# Mutating a minibinder against Coq4

The target is the coenzyme Q (ubiquinone) biosynthesis protein Coq4 from Nannocystis.

Target sequence: MKWSEMRELSRMQREGRPLGDIAALKFAYLAGPKHTGNDRLHTLPAPCLEVDLAALRALPEGTVGRAFAHQLDRNNLEPLVISDEMKRRLADNPLALRYTTTHDLVHVLTGFPTTPAGEIGVFAFMIGQGFGSSSAMLWLSTVIYSLLMPLHIPGVWHNVRVGLRMAKEAEPMLEARLEDLLPVPLTEARRRLGVRPETVAAIAPGHESWLANRLLAKPPAKAMA

Starting binder sequence: SDLMLTLLARADVILLRFAAVEFGRDDEPFDLEDADEFVADSVAYAKRNGGIYNFAFGERIRV

Predicted starting complex, target first:
Amino acid sequence: MKWSEMRELSRMQREGRPLGDIAALKFAYLAGPKHTGNDRLHTLPAPCLEVDLAALRALPEGTVGRAFAHQLDRNNLEPLVISDEMKRRLADNPLALRYTTTHDLVHVLTGFPTTPAGEIGVFAFMIGQGFGSSSAMLWLSTVIYSLLMPLHIPGVWHNVRVGLRMAKEAEPMLEARLEDLLPVPLTEARRRLGVRPETVAAIAPGHESWLANRLLAKPPAKAMA
Amino acid sequence: SDLMLTLLARADVILLRFAAVEFGRDDEPFDLEDADEFVADSVAYAKRNGGIYNFAFGERIRV
Repeated sequence: MKWSEMRELSRMQREGRPLGDIAALKFAYLAGPKHTGNDRLHTLPAPCLEVDLAALRALPEGTVGRAFAHQLDRNNLEPLVISDEMKRRLADNPLALRYTTTHDLVHVLTGFPTTPAGEIGVFAFMIGQGFGSSSAMLWLSTVIYSLLMPLHIPGVWHNVRVGLRMAKEAEPMLEARLEDLLPVPLTEARRRLGVRPETVAAIAPGHESWLANRLLAKPPAKAMA
Repeated sequence: SDLMLTLLARADVILLRFAAVEFGRDDEPFDLEDADEFVADSVAYAKRNGGIYNFAFGERIRV
């Protein structure tokens, strides 16, 4: 990222711009303008996942959408939204729009928890499917994260391996019409996507410590069912 | 929590600059002032909004 781009992100943060706008632009700058994943998404009707949280809560127990609503509510989060201005700006970067708006749903579909070890697992999964940055970025992030969270080291490295395995087994997740899976039972949606139950079961939930949770201001995480 | 937010924002700077090198966009001189400003703004944003999105880890970090 150029310093001019970093200054722009700083300004957007000072102005209180939507988190989704900042996240999508970070991705666009991080992945670069010629990321091949953009070409893989041109077949989607729209790149952004747009959901109504109240509608998700109304879905039957055991569905993808109900699990997604539960994850958002448990973490006191709302769906990431991207402004119309940023959608127009990133019209040539549909991967930035798709990756950002589907991130929380990918946790539900893969079963990686919202713990540090779960987040790096999703990152490994996305890189393994060619939707993230490079393998070098994955290894650099894993090393940096290990230095910041040493009590999580075994779970972090294990979940990188699980994420890369899942990436080989599963269908390309961001190319799929994930919106149509919201009313589908989670077990069936995973079957259609090639997310194998034995690979989900291999996910380490993360080594949680009282001190690490205090420093991150996060509740203890639980594995997604 | 302020210390961890600062460290995560510093990690974000490192990863964003690494991407510049990887994509051949690293022709700009090193600028510690811009890095410090980004970190400070990121921490303030996280505290104001109850979290930030750390791209490198793909996590919405709650405060």

Every structure and outcome here comes from computing and comparing predicted complexes, not from measurement.

## Round 1: F23->N

Binder F23, in helix 1, rests against target A31 and G32. For predicted binding, F23->N is beneficial. Asparagine hydrogen-bonds to the backbone of target L30, suggesting that this helix end on the target suits a small polar partner better than a ring. The variant becomes the parent, the best design so far, on which new mutations are made.

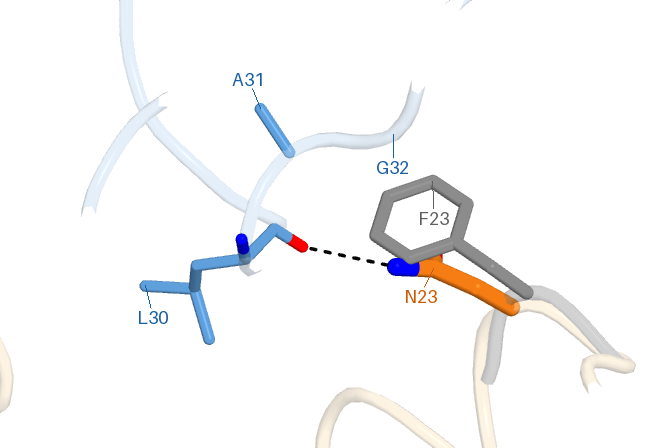
F23->N, with the old side chain gray, the new one orange, and target L30, A31 and G32 blue. Dashes in these pictures mark polar contacts in a single prediction; some don't hold up in repeat predictions, and the text doesn't count them.

## Round 2: S42->E

In helix 2, binder S42 hydrogen-bonds to target Q13. The S42->E variant shows no change in predicted affinity. Glutamate lies against Q13 and forms a salt bridge with target K26, so one polar interaction may simply replace another. The parent keeps S42.

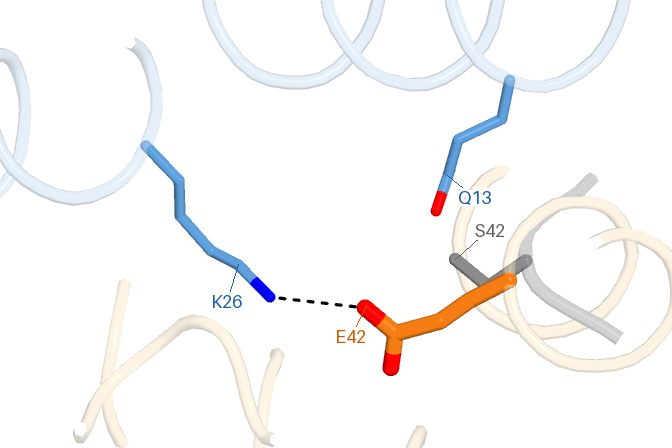
S42->E beside target Q13 and K26.

## Round 3: F38->N

Binder F38, also in helix 2, makes nonpolar contact with target M6 and L9. Relative to the parent, F38->N seems to leave modelled complex formation unaffected. Asparagine still touches M6 and hydrogen-bonds to target S10, while binder D41 loses its own bond to that serine. The ring appears dispensable here, but the mutation is not kept.

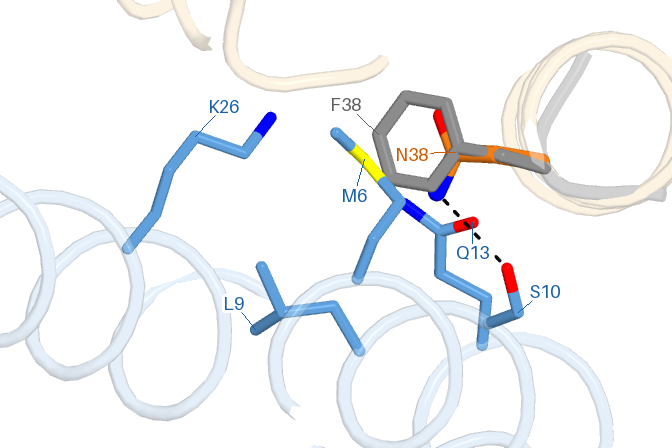
F38->N among target M6, L9, S10, Q13 and K26.

## Round 4: S1->V

S1, at the binder's N-terminus, has no consistent contact with the target. What S1->V does to predicted binding is reduce it. Valine reaches target L215 and L216, and binder R62 gains a hydrogen bond to the backbone of target N76. These added contacts do not explain the loss, and the parent stays as it is.

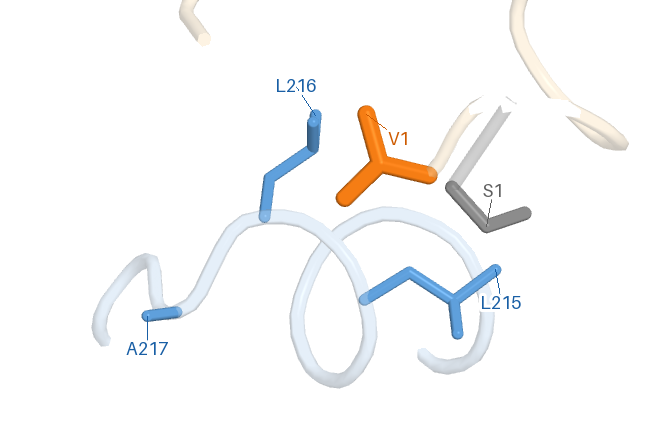
S1->V near target L215, L216 and A217.

## Round 5: R17->T and Y53->H

Binder R17, in helix 1, lies against target W3 and hydrogen-bonds to the backbone of M1. Binder Y53, in strand 1, touches target L19 and A23 and makes a backbone hydrogen bond to K26. With both mutations in place, predicted binding is weaker than for the parent.

Histidine preserves the tyrosine's contacts, whereas threonine only grazes target M1 and no longer reaches W3. Losing arginine's length is thus a plausible cause, although the pair cannot be separated. Neither mutation is kept.

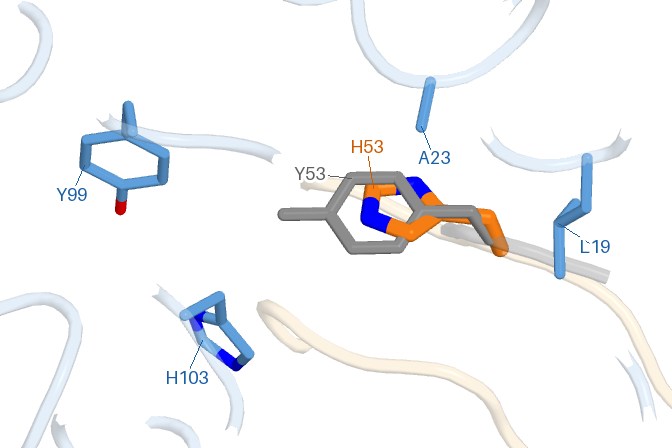
Y53->H with target L19, A23, Y99 and H103.

## Round 6: D31->M and R60->W

Binder loop residue D31 touches target W3. Binder R60, in strand 2, contacts target L77 and L80, hydrogen-bonds to the E78 backbone and forms a salt bridge with D104. Carrying both mutations, the modelled complex appears less stable than the parent's.

Methionine hardly meets target W3, and the new tryptophan leans on target L19 and L77 without either of arginine's polar interactions. Their loss may be the main cost, though D31->M could contribute. Both mutations are dropped.

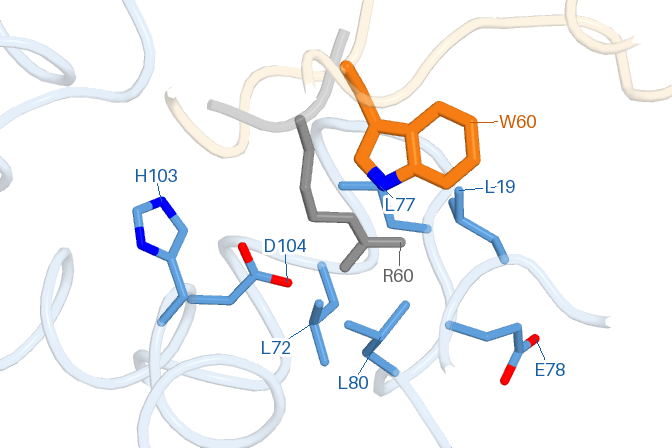
R60->W amid target residues including L19, L77, E78, L80 and D104.

## Round 7: F38->L and F55->E

Binder F38 touches target M6 and L9, while binder F55, in strand 1, sits against target K26, F27 and L30. For binding to the target, the pair is predicted to be harmful.

Leucine retains both of F38's partners and adds a backbone hydrogen bond to target S10. Glutamate puts a charge against nonpolar F27 and L30 of the target. Since position 38 tolerates even asparagine, partly burying that charge is the likelier problem, though it is not tested alone. The parent is unchanged.

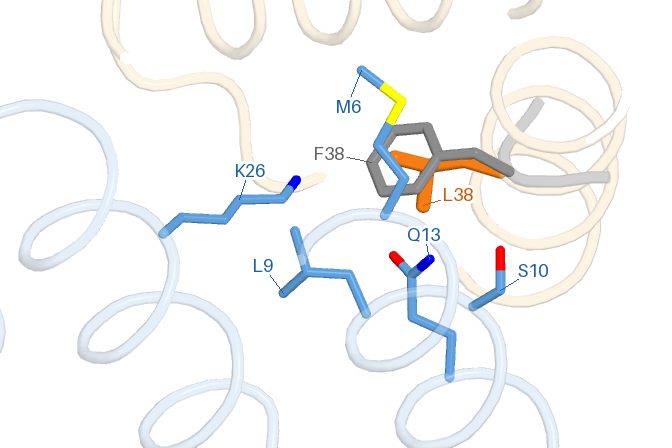
F38->L with target M6, L9, S10, Q13 and K26.

## Round 8: L16->I and D34->R

Binder L16, in helix 1, contacts target M1, K26 and L30 and shares a backbone hydrogen bond with M1. Binder D34, in helix 2, touches target W3 and forms a salt bridge with R7. The double variant gives essentially no change in computed affinity.

Isoleucine trades target K26 for M6 and loses the backbone bond. Arginine stays against target W3 but brings positive charge near R7, and the salt bridge from binder E37 to target R14 also disappears. Perhaps these charge pairs contribute little, or the mutations offset each other. Neither is carried forward.

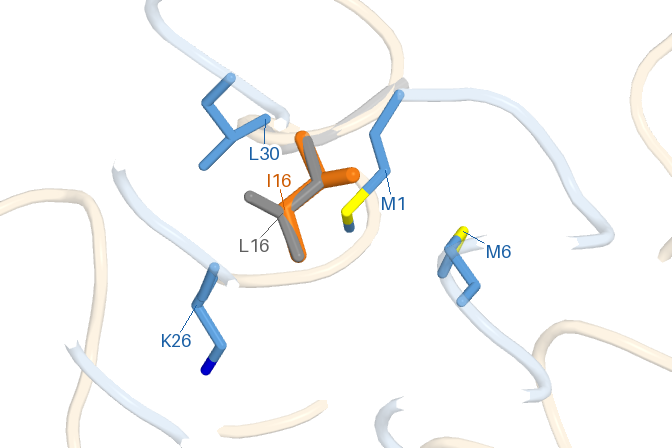
L16->I among target M1, M6, K26 and L30.

## Round 9: D34->E

Binder D34, which contacts target W3 and R7, is now lengthened by one methylene group. In the prediction, D34->E seems to leave complex formation unaffected. Glutamate keeps both contacts and the salt bridge to R7, so the site apparently accepts either acid. The parent retains D34.

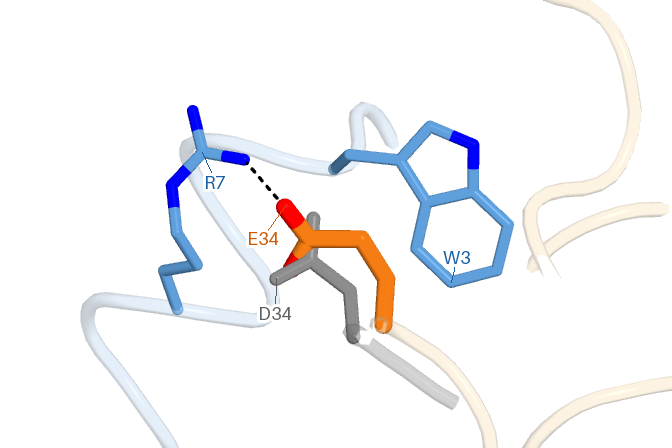
D34->E beside target W3 and R7.

## Round 10: R48->N

Binder R48, in helix 2, hydrogen-bonds to the backbone of target Q13. R48->N does essentially nothing to predicted binding. The shorter asparagine has no lasting target contact, while binder N54 gains a hydrogen bond to target Y145. Either the original bond is worth little or the new one compensates. The mutation is set aside.

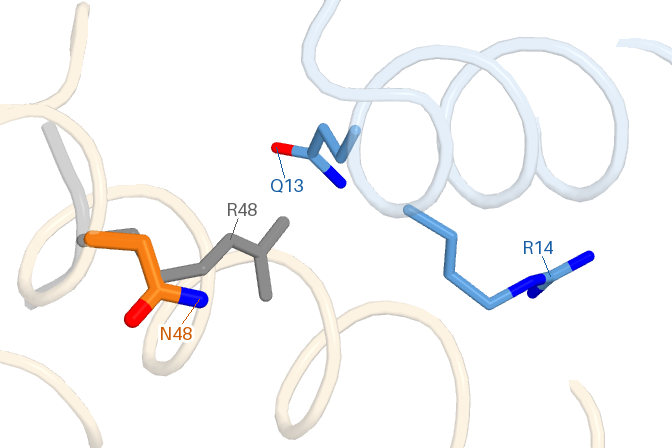
R48->N near target Q13 and R14.

## Round 11: A11->V

Binder A11, in helix 1, only brushes target I144. With A11->V in place, modelled binding is about the same as for the parent. Valine settles against target I144 and Y145, but binder L15 loses contact with I144, and binder R17 loses its bond to target M1. The extra bulk seems to redistribute contacts without net benefit, and A11 stays.

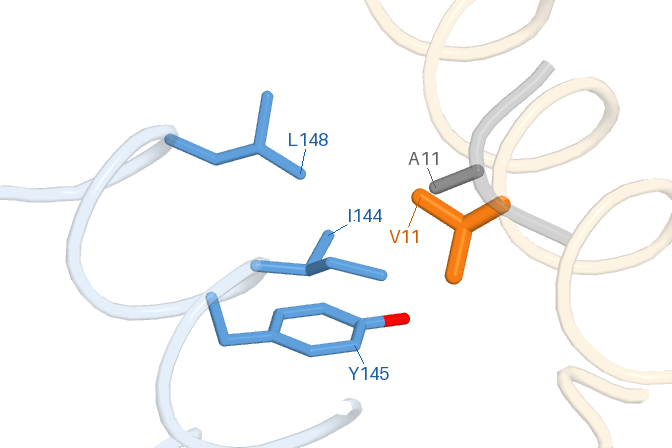
A11->V with target I144, Y145 and L148.

## Round 12: F38->V and R62->K

Binder F38 rests on target M6 and L9, and binder R62, in strand 2, on target L77. Carrying these mutations, the predicted complex appears less stable than the parent's.

Valine only skims target W3, M6 and S10, lysine contacts target N75 instead of L77, and binder E37 loses its salt bridge to target R14. Short, branched valine may fail to reach a surface that asparagine and leucine still touch, but the lysine could also be responsible. Neither is kept.

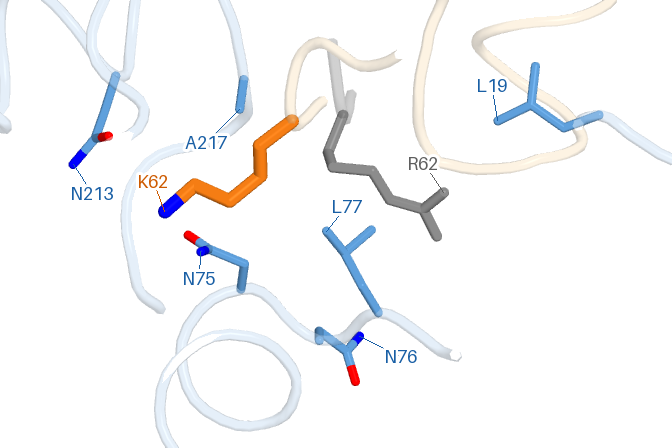
R62->K amid target residues including N75, N76 and L77.

## Round 13: F57->N

Binder F57, in the loop between the strands, lies against target S141 and Y145. Relative to the parent, F57->N is predicted to favor complex formation.

Asparagine hydrogen-bonds to target S133 and S141, touches F123 and makes a backbone hydrogen bond to Y99. An amide can pair with serine hydroxyls as a phenyl ring cannot, which probably helps. Distant contacts shift too, including a new salt bridge from binder D27 to target K2, so the gain may not be purely local. This variant becomes the parent.

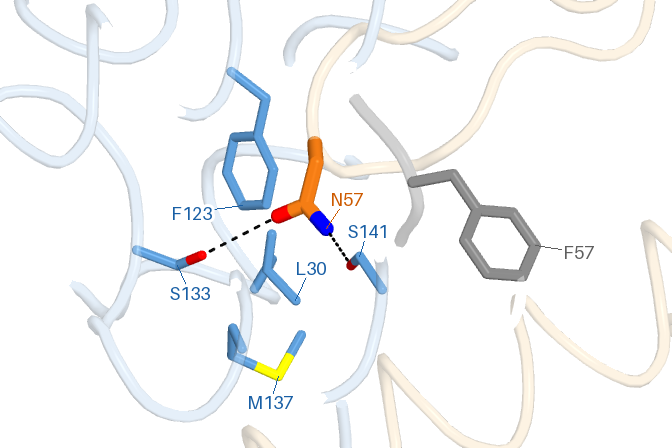
F57->N, with the old binder laid onto the new pose, near target L30, F123, S133, M137 and S141.

## Round 14: L32->E and D34->V

Both positions lie in binder helix 2. L32 makes no regular target contact, while D34 touches target W3 and pairs with the charge of R7. The double mutation is beneficial for predicted binding.

Valine gives up the salt bridge but fits against target W3, M6 and R7, and E32 remains away from the interface. Better nonpolar packing at position 34 is a reasonable explanation, consistent with the tolerated loss of that bridge in round 8. Glutamate might also help indirectly, so neither earns sole credit. Both are carried forward.

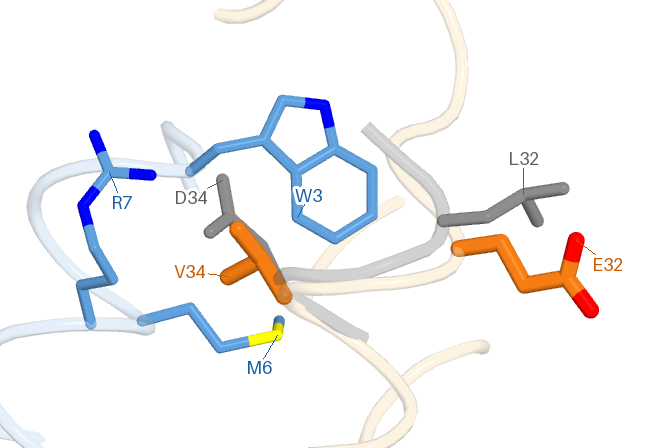
D34->V and L32->E with target W3, M6 and R7.

## Round 15: N49->L

Binder N49, in the loop after helix 2, touches target A223 and hydrogen-bonds to the backbone of M224. The N49->L variant shows no change in expected affinity. Leucine contacts target L19 instead, apparently an even exchange of a polar interaction for a nonpolar one. The parent keeps N49.

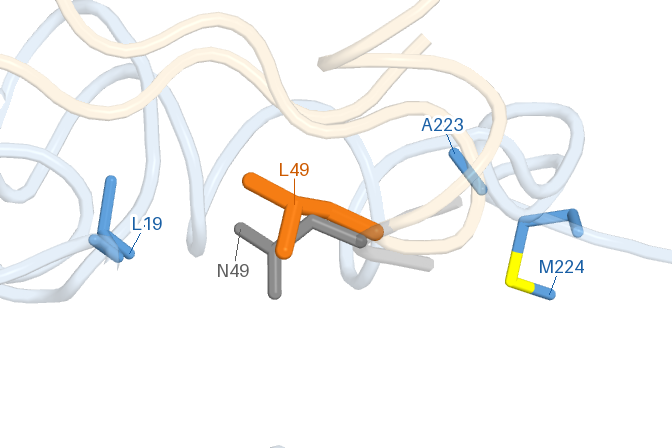
N49->L near target L19, A223 and M224.

## The resulting design

The best design carries F23->N, L32->E, D34->V and F57->N. Its predicted binding is far better than that of the starting binder, and its interface is modelled with confidence.

Final binder sequence: SDLMLTLLARADVILLRFAAVENGRDDEPFDEEVADEFVADSVAYAKRNGGIYNFANGERIRV

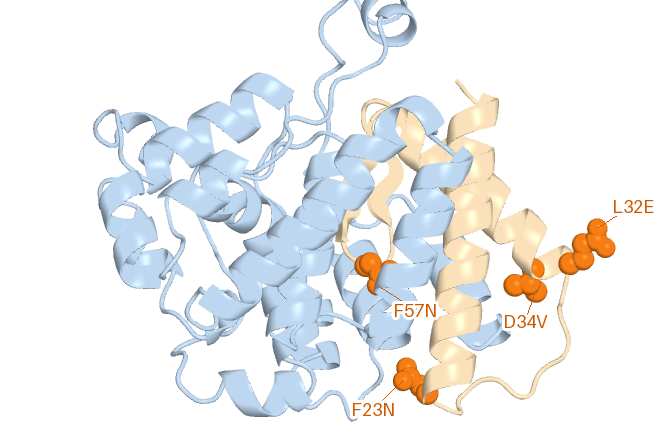
The whole final complex, with the target pale blue, the binder pale orange and side chains that differ from the start as orange spheres.

## What Coq4 wants from a binder

The predictions favor a nonpolar contact surface supported by well-placed polar groups. Binder L15 and F18 cover target M137 and L140, although neither is varied here. Binder L16, F30, V34 and F38 gather around target M1, W3, M6 and L9. Valine is favored at 34, at least alongside E32, and position 38 tolerates asparagine as well as phenylalanine. At binder positions 23 and 57, where the target offers backbone groups or serine hydroxyls, asparagine is favored over phenylalanine.

Paired mutations argue more tentatively for long arginines at binder positions 17 and 60, reaching target M1 and D104 respectively. They also caution against an acid at 55 while it faces target F27 and L30, and against combining valine at 38 with lysine at 62. Valine at position 1 is disfavored on its own. Finally, avoid treating any new contact as progress: neither a salt bridge from binder position 42 nor extra bulk at 11 improves predicted binding.